# Nanobody replacements against a Zoogloeaceae cyclic nucleotide-binding domain-containing protein

Target sequence: MDQTRVAQLQAMAIFGGVRGDVLELLDTQSREMSREAGEFFVREGEAGDLLYVLLEGQVEVIKAFPSGPRRLRCLGPGDCFGEMALMDMSRRSASVRALSACRALEIPAAGLLRVYERDVEQFALLEMNMGREVSRRLRETDAHLFDPPHGAE

Starting nanobody binder, numbered sequentially along the chain: QVQLVESGGGLVQAGGSLRLSCTASGRYDRPLHFAWFRQAPGKERDRVSAILSFFNFAWYHDSVKGRFTISRDNAKNTVYLQMNSLKPEDTAVYYCAALFGPSGPPPKLKLYWGQGTQVTVSS

In silico complex, binder last:
Amino acid sequence: MDQTRVAQLQAMAIFGGVRGDVLELLDTQSREMSREAGEFFVREGEAGDLLYVLLEGQVEVIKAFPSGPRRLRCLGPGDCFGEMALMDMSRRSASVRALSACRALEIPAAGLLRVYERDVEQFALLEMNMGREVSRRLRETDAHLFDPPHGAE
Amino acid sequence: QVQLVESGGGLVQAGGSLRLSCTASGRYDRPLHFAWFRQAPGKERDRVSAILSFFNFAWYHDSVKGRFTISRDNAKNTVYLQMNSLKPEDTAVYYCAALFGPSGPPPKLKLYWGQGTQVTVSS
């Protein structure tokens, strides 16, 4: 992994404070995935043990409702998705579809465990960074729920 | 003051089973990690297993995979190590460790250790 990629990853909230050598380890355990506009990274209901970190492009998070599919939010470079299935070993709660050409880092659970084996404190940092991200998204969801329903569907 | 209290050690024949437990007290928050280490005579302390709270991952040293199972009871702040198919090589003092999230100024992770419990596996 070159130093430009290390710097790019270190700027992301999930990787805040994570050392370059740990990011290099994660990268060796991970795979870069590409999607064209309209293609899915994950589909609602699938089993999942992969964490995604968006490197380039834009994606939408979509959930099925009786009234039809509904966009919950959009994500851009530096955002992660798929973490909820790892946290509670549940199925994907929503689909994630590319809005543009996208590149994402695909990190398996086993790769995260390699970080734990290497450096417990760095792994704990990743856990805390992810916890902050989950909390932020929950607050944003709460704010959305209180908005007036105009132009729905 | 954080205290870790282990129990469940003892003498067992090869092929047998033991269940270790460790209860953490002295903090209101739960540990980020519980881990079991062991130290055989004349050897360094080695990490055996851990339970990692955020992702609910279990980690095992290769020498114990398939034989040992770690679990936790969050309500009791207690971690367990179920040790099956024990071998004489598993003979060691087993230590509980708990890693807590940042506290105090400046915020720092804190690692605490128990006093250890002896496990002896006779051939």

All structures and binding outcomes here are computed predictions rather than measurements.

## Step 1: p.His33Asp

The replacement p.His33Asp in CDR1 is expected to hurt binding severely. The binder's His33 lies against target Tyr116 and Ala124 and hydrogen-bonds to Glu127. Aspartate instead puts a negative charge near that glutamate, probably trading attraction for repulsion. The starting design remains the running best.

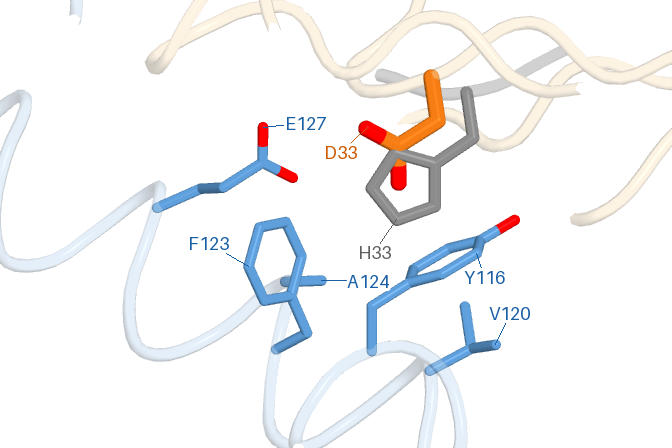
Close-up of p.His33Asp near target Tyr116, Ala124 and Glu127, with the old side chain gray, the new one orange and target residues blue. The close-ups each come from a single predicted structure, whose polar contacts are dashed; the description keeps to bonds found in a majority of the models.

## Step 2: p.Pro107Thr

In CDR3, p.Pro107Thr is computed to be neutral and is not kept. Neither proline nor threonine makes a lasting contact with the target, which may explain the indifference.

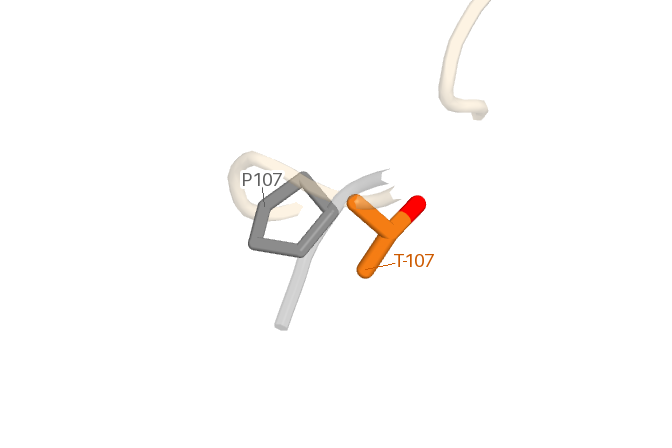
Close-up of p.Pro107Thr, with no target residue near enough to draw.

## Step 3: p.Phe54Ile

The CDR2 replacement p.Phe54Ile is computed to be unfavorable. The binder's Phe54 spreads across target Met87, Glu127, Met130, Gly131 and Val134. Isoleucine retains only the contact and backbone hydrogen bond with Glu127. Although hydrophobic, its shorter, branched side chain seems unable to cover the surface that a flat ring reaches, so Phe54 stays.

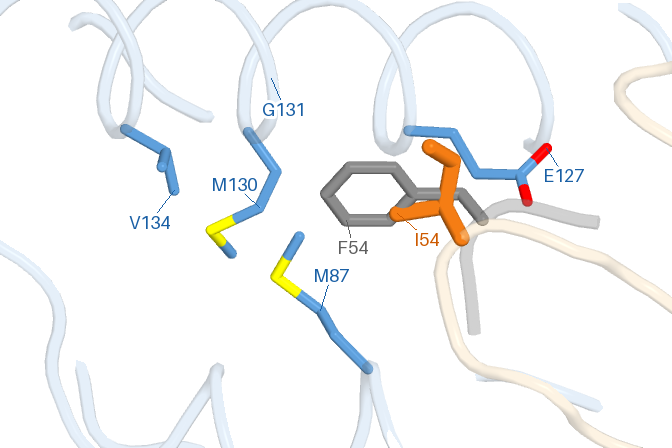
Close-up of p.Phe54Ile with target Met87, Glu127, Met130, Gly131 and Val134.

## Step 4: p.Ala50Thr and p.Leu99Val

Together, p.Ala50Thr in CDR2 and p.Leu99Val in CDR3 are expected to hurt greatly, and both are dropped. Beforehand, the binder's Ala50 rests against target Tyr116, while its Leu99 grazes Val120 and Ala124. The variant cannot be placed reliably on the target, so its contacts are unknown. Threonine might crowd Tyr116, but either replacement could be responsible.

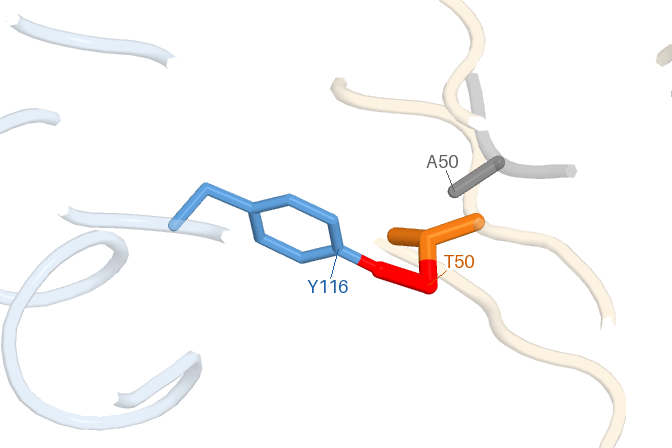
Close-up of p.Ala50Thr beside target Tyr116.

## Step 5: p.Phe57Leu

With p.Phe57Leu in CDR2, the change is computed to be favorable, and this variant becomes the running best. Leucine meets the same target residues as phenylalanine, namely Ala109, Leu112 and Leu113, while the binder's Asn56 gains contact with target Met87. A smaller, more flexible hydrophobic group may fit this aliphatic helix surface better and let the neighboring loop settle.

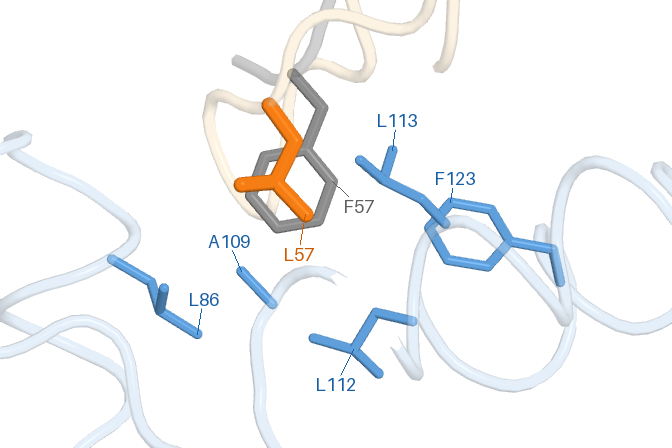
Close-up of p.Phe57Leu with target Ala109, Leu112 and Leu113.

## Step 6: p.Pro107Thr

On the Leu57 background, p.Pro107Thr is again expected to make no real difference. Both side chains still lack a persistent target contact, and the binder keeps its proline.

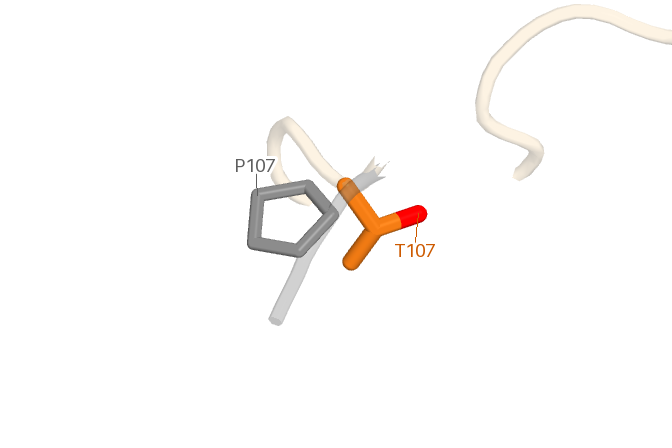
Close-up of p.Pro107Thr, with no target residue in drawing range.

## Step 7: p.Phe54Tyr

Adding a hydroxyl through p.Phe54Tyr is expected to hurt. The binder's tyrosine preserves the ring's contacts with target Met87, Glu127, Met130 and Gly131, and adds a hydrogen bond to the Gly131 backbone. These contacts do not explain the setback, although the bond may fail to repay the cost of removing water from the hydroxyl. Phe54 is retained.

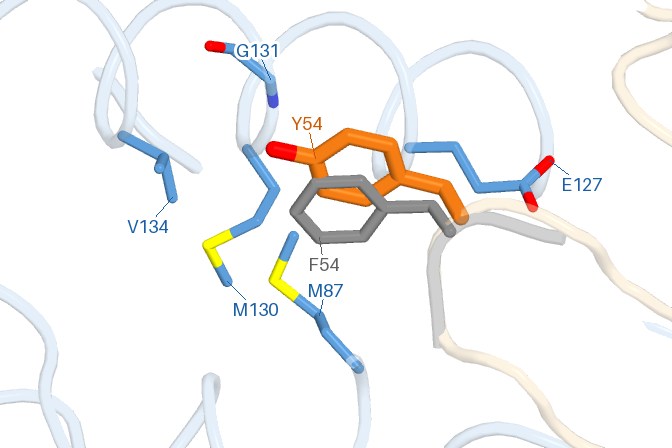
Close-up of p.Phe54Tyr with target Met87, Glu127, Met130 and Gly131.

## Step 8: p.Leu52Phe and p.Leu111His

The combination of p.Leu52Phe in CDR2 and p.Leu111His in CDR3 is expected to help, and both enter the running best. The binder's Phe52 keeps leucine's contacts with target Tyr116 and Phe123 and also reaches Leu113. Position 111 has no stable target contact before or after.

Elsewhere, the binder's Leu32 gains target Ala124 and Glu127, and its Phe55 gains Leu126. Its Phe54 loses side-chain contact with Met87 and Glu127, and its Leu57 leaves Ala109. A larger ring filling an aromatic and aliphatic patch is a plausible explanation, but neither replacement is tested alone.

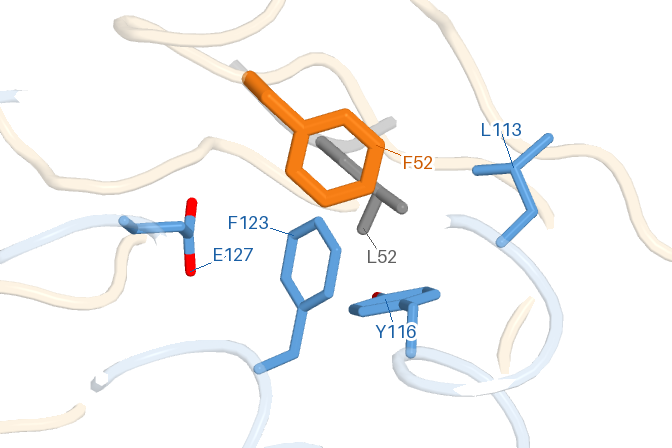
Close-up of p.Leu52Phe with target Leu113, Tyr116 and Phe123.

## Step 9: p.Pro102Ile

No appreciable change is computed for p.Pro102Ile in CDR3, which is not adopted. Proline sits against target Met128, whereas isoleucine only brushes it. The binder's Pro107 gains contact with Met128 as its Leu109 loses it, suggesting that the loop can cover this methionine in more than one way.

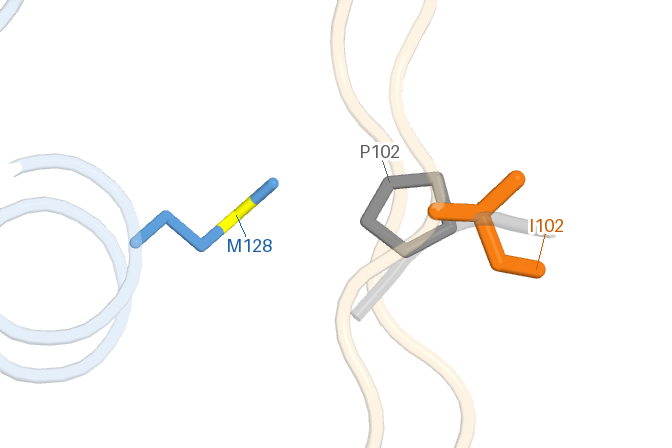
Close-up of p.Pro102Ile beside target Met128.

## Step 10: p.Phe54Lys

Introducing a positive charge with p.Phe54Lys is computed to be unfavorable, so Phe54 remains. The ring's contacts with target Met130 and Gly131 give way to a lysine contact with Glu127, without an evident salt bridge. The binder's Leu32, His33 and Phe55 lose close contact with target Ala124, Glu127 and Leu126, respectively, while its Asn56 gains Asp88 and its Leu57 regains Ala109. Proximity to an acid apparently cannot make up for the lost nonpolar coverage.

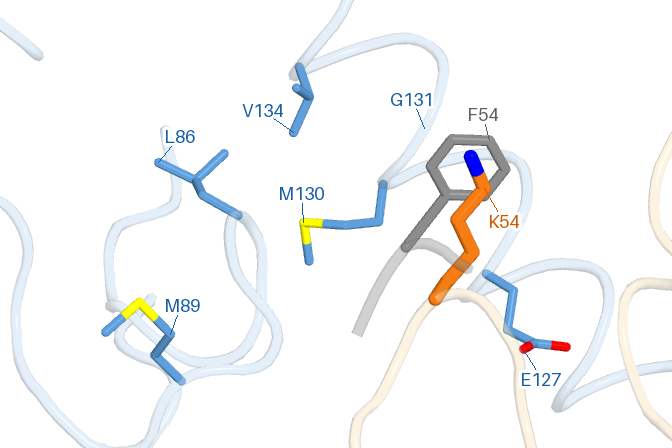
Close-up of p.Phe54Lys with target Glu127, Met130 and Gly131.

## Step 11: p.Arg30Trp and p.Phe52Trp

Pairing p.Arg30Trp in CDR1 with p.Phe52Trp is computed to be highly unfavorable, and neither is kept. The binder's Trp30 loses arginine's faint contact with target Met89, while its Trp52 still meets Leu113, Tyr116 and Phe123.

The binder's His33, however, loses its hydrogen bond and contact with target Glu127, and its Phe55 leaves Leu112. In exchange, its Phe54 touches Glu127 and its Asn56 forms a backbone hydrogen bond with Leu86. The bulky indole at position 52 may displace its neighbors, though Trp30 could also contribute.

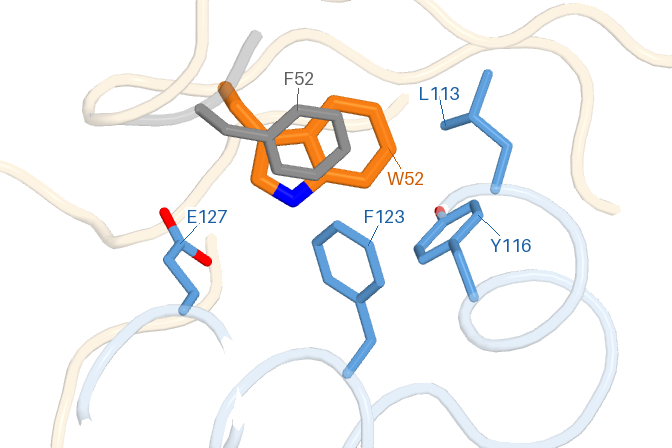
Close-up of p.Phe52Trp with target Leu113, Tyr116, Phe123 and Glu127.

## Step 12: p.Phe55Asp

In CDR2, p.Phe55Asp is expected to hurt and is discarded. The binder's Phe55 occupies a largely hydrophobic site formed by target Leu112, Phe123, Leu126, Glu127 and Met130. Aspartate leaves it, making a backbone hydrogen bond with target Leu86 and lying against the similarly charged Asp88.

The binder's Ser53 gains hydrogen bonds to target Glu127, and its Phe54 exchanges Gly131 for Phe123, but its Asn56 loses its contact and backbone bond with Met84. Losing the hydrophobic anchor probably outweighs the new polar interactions.

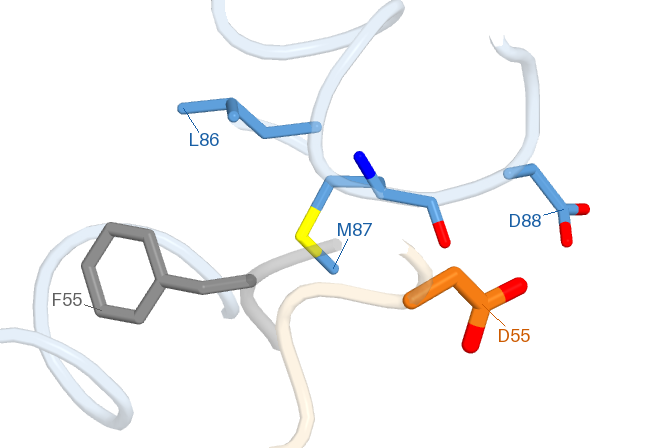
Close-up of p.Phe55Asp with target Leu86, Met87 and Asp88, the old binder laid onto the new pose.

## Step 13: p.Phe55Asn

The uncharged replacement p.Phe55Asn is also computed to be unfavorable, leaving Phe55 in place. Asparagine abandons the same site and only skims target Leu86, Met87 and Asp88. The binder's Phe54 shifts from target Gly131 to Met87 and Glu127, and its Asn56 again lets go of Met84. This suggests that lost hydrophobic burial, more than charge repulsion, underlies both results at position 55.

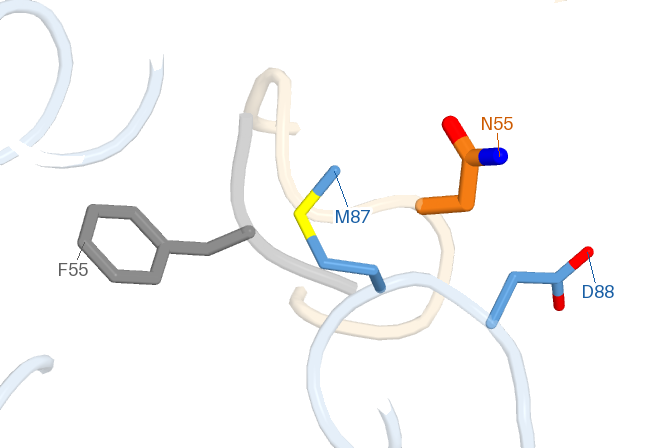
Close-up of p.Phe55Asn with target Met87 and Asp88, the old binder superposed on the new pose.

## Step 14: p.Arg30Thr and p.Ala58Leu

Made together, p.Arg30Thr and the CDR2 replacement p.Ala58Leu are expected to hurt, so the running best stands. The binder's Thr30 loses arginine's marginal contact with target Met89, and its Leu58, like alanine, only grazes Leu113. Its Leu57 regains target Ala109, but its Asn56 loses both contact and backbone bond with Met84. That loss may matter, although it cannot be assigned to either replacement.

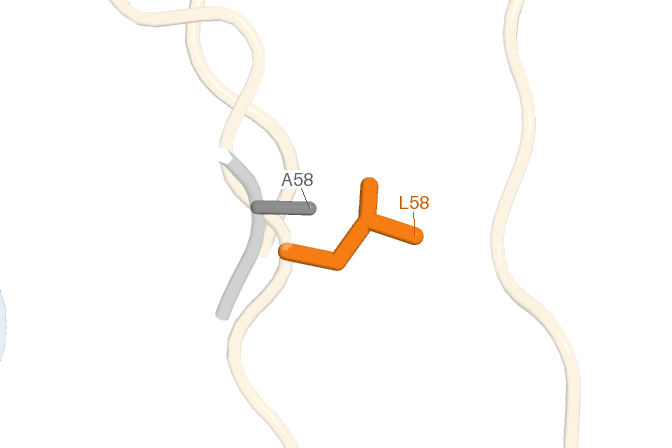
Close-up of p.Ala58Leu, with no target residue close enough to show.

## Step 15: p.Phe52Tyr and p.Gly101Ala

Combining p.Phe52Tyr with p.Gly101Ala in CDR3 is computed to be strongly unfavorable, and both are set aside. The binder's Tyr52 retains target Leu113, Tyr116 and Phe123, and its Ala101 meets Met128 more fully than glycine does. Its Asn56 and Leu57 both leave target Met84, the former bonding to the Leu86 backbone and the latter reaching Ala109.

These shifts do not readily explain so large an effect. A hydroxyl in a nonpolar patch or the loss of glycine's flexibility could each be costly.

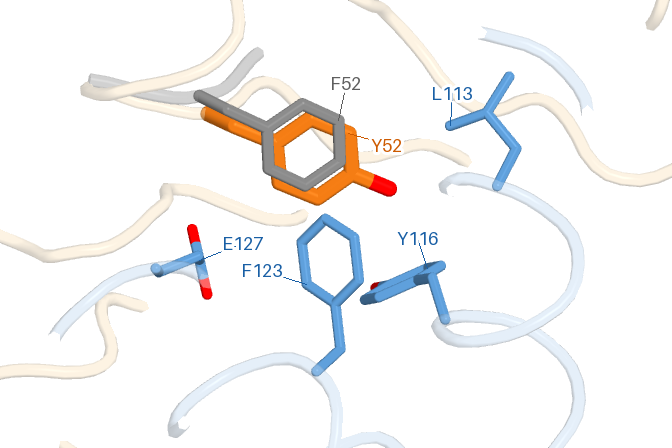
Close-up of p.Phe52Tyr with target Leu113, Tyr116 and Phe123.

## Step 16: p.Phe55Met and p.Ala58Met

The pair p.Phe55Met and p.Ala58Met is expected neither to help nor to hurt, and is not carried forward. The binder's Met55 keeps target Phe123, Glu127 and Met130 but loses Leu112 and Leu126. Position 58 still only brushes target Leu113, and the binder's Leu57 trades Met84 for Ala109. Unlike aspartate and asparagine, methionine stays in the hydrophobic site, suggesting that a ring is not essential at position 55, at least alongside Met58.

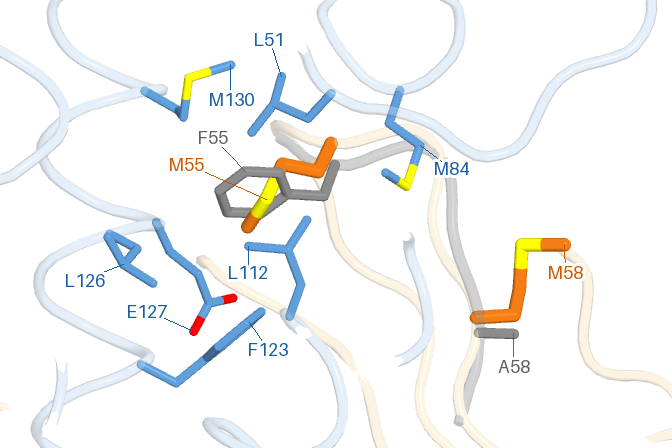
Close-up of p.Phe55Met and p.Ala58Met with target Leu112, Phe123, Leu126, Glu127 and Met130.

## Step 17: p.Leu109Ser

In CDR3, p.Leu109Ser is computed to have little effect, and leucine is kept. Its contacts with target Glu121, Ala124 and Met128 give way to a serine hydrogen bond with Glu121. The binder's framework Arg47 also gains a hydrogen bond to the target Tyr116 backbone, and its Phe54 reaches Val134. The gains may roughly offset the lost nonpolar contact.

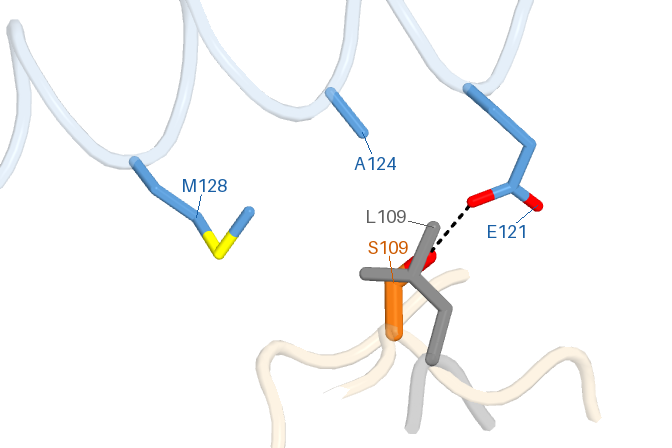
Close-up of p.Leu109Ser with target Glu121, Ala124 and Met128.

## Final design

The best design overall comes from step 8 and carries p.Leu52Phe, p.Phe57Leu and p.Leu111His. It is computed to be far more favorable than the start, with a confidently predicted interface.

Final binder sequence: QVQLVESGGGLVQAGGSLRLSCTASGRYDRPLHFAWFRQAPGKERDRVSAIFSFFNLAWYHDSVKGRFTISRDNAKNTVYLQMNSLKPEDTAVYYCAALFGPSGPPPKLKHYWGQGTQVTVSS

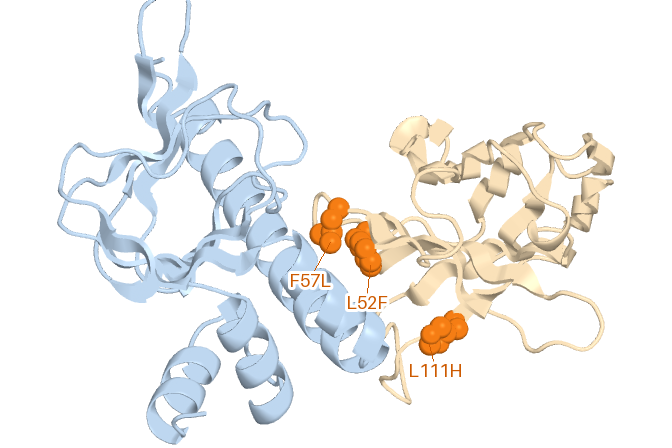
The whole final complex, with the target pale blue, the binder pale orange and side chains that differ from the start as orange spheres.

## What the target wants from a binder

The predictions favor a hydrophobic CDR2 fitted against the target's helices. Binder position 54 does best with phenylalanine over target Met130 and Gly131, ahead of isoleucine, tyrosine or lysine. Position 55 appears to need a sizeable nonpolar side chain near target Phe123 and Met130, with small polar residues avoided. Position 57 prefers leucine to phenylalanine beside target Leu112 and Leu113. Phenylalanine suits position 52, against target Leu113, Tyr116 and Phe123, while tyrosine and tryptophan fare poorly, though all this evidence comes from paired replacements.

Around this core, the predictions favor keeping the binder's His33 hydrogen-bonded to target Glu127 and avoiding a negative charge there. The final model also has binder Arg47 and Ala50 against target Tyr116, binder Trp59 bonded to Glu117, binder Asn56 bonded to the Glu83 and Met84 backbone, and binder Leu32 against Ala124, Glu127 and Met128, although none of these is varied alone. Binder positions 102, 107 and 109 tolerate the replacements tried. Overall, well-fitted nonpolar side chains are expected to help more than added bulk or an extra hydrogen bond.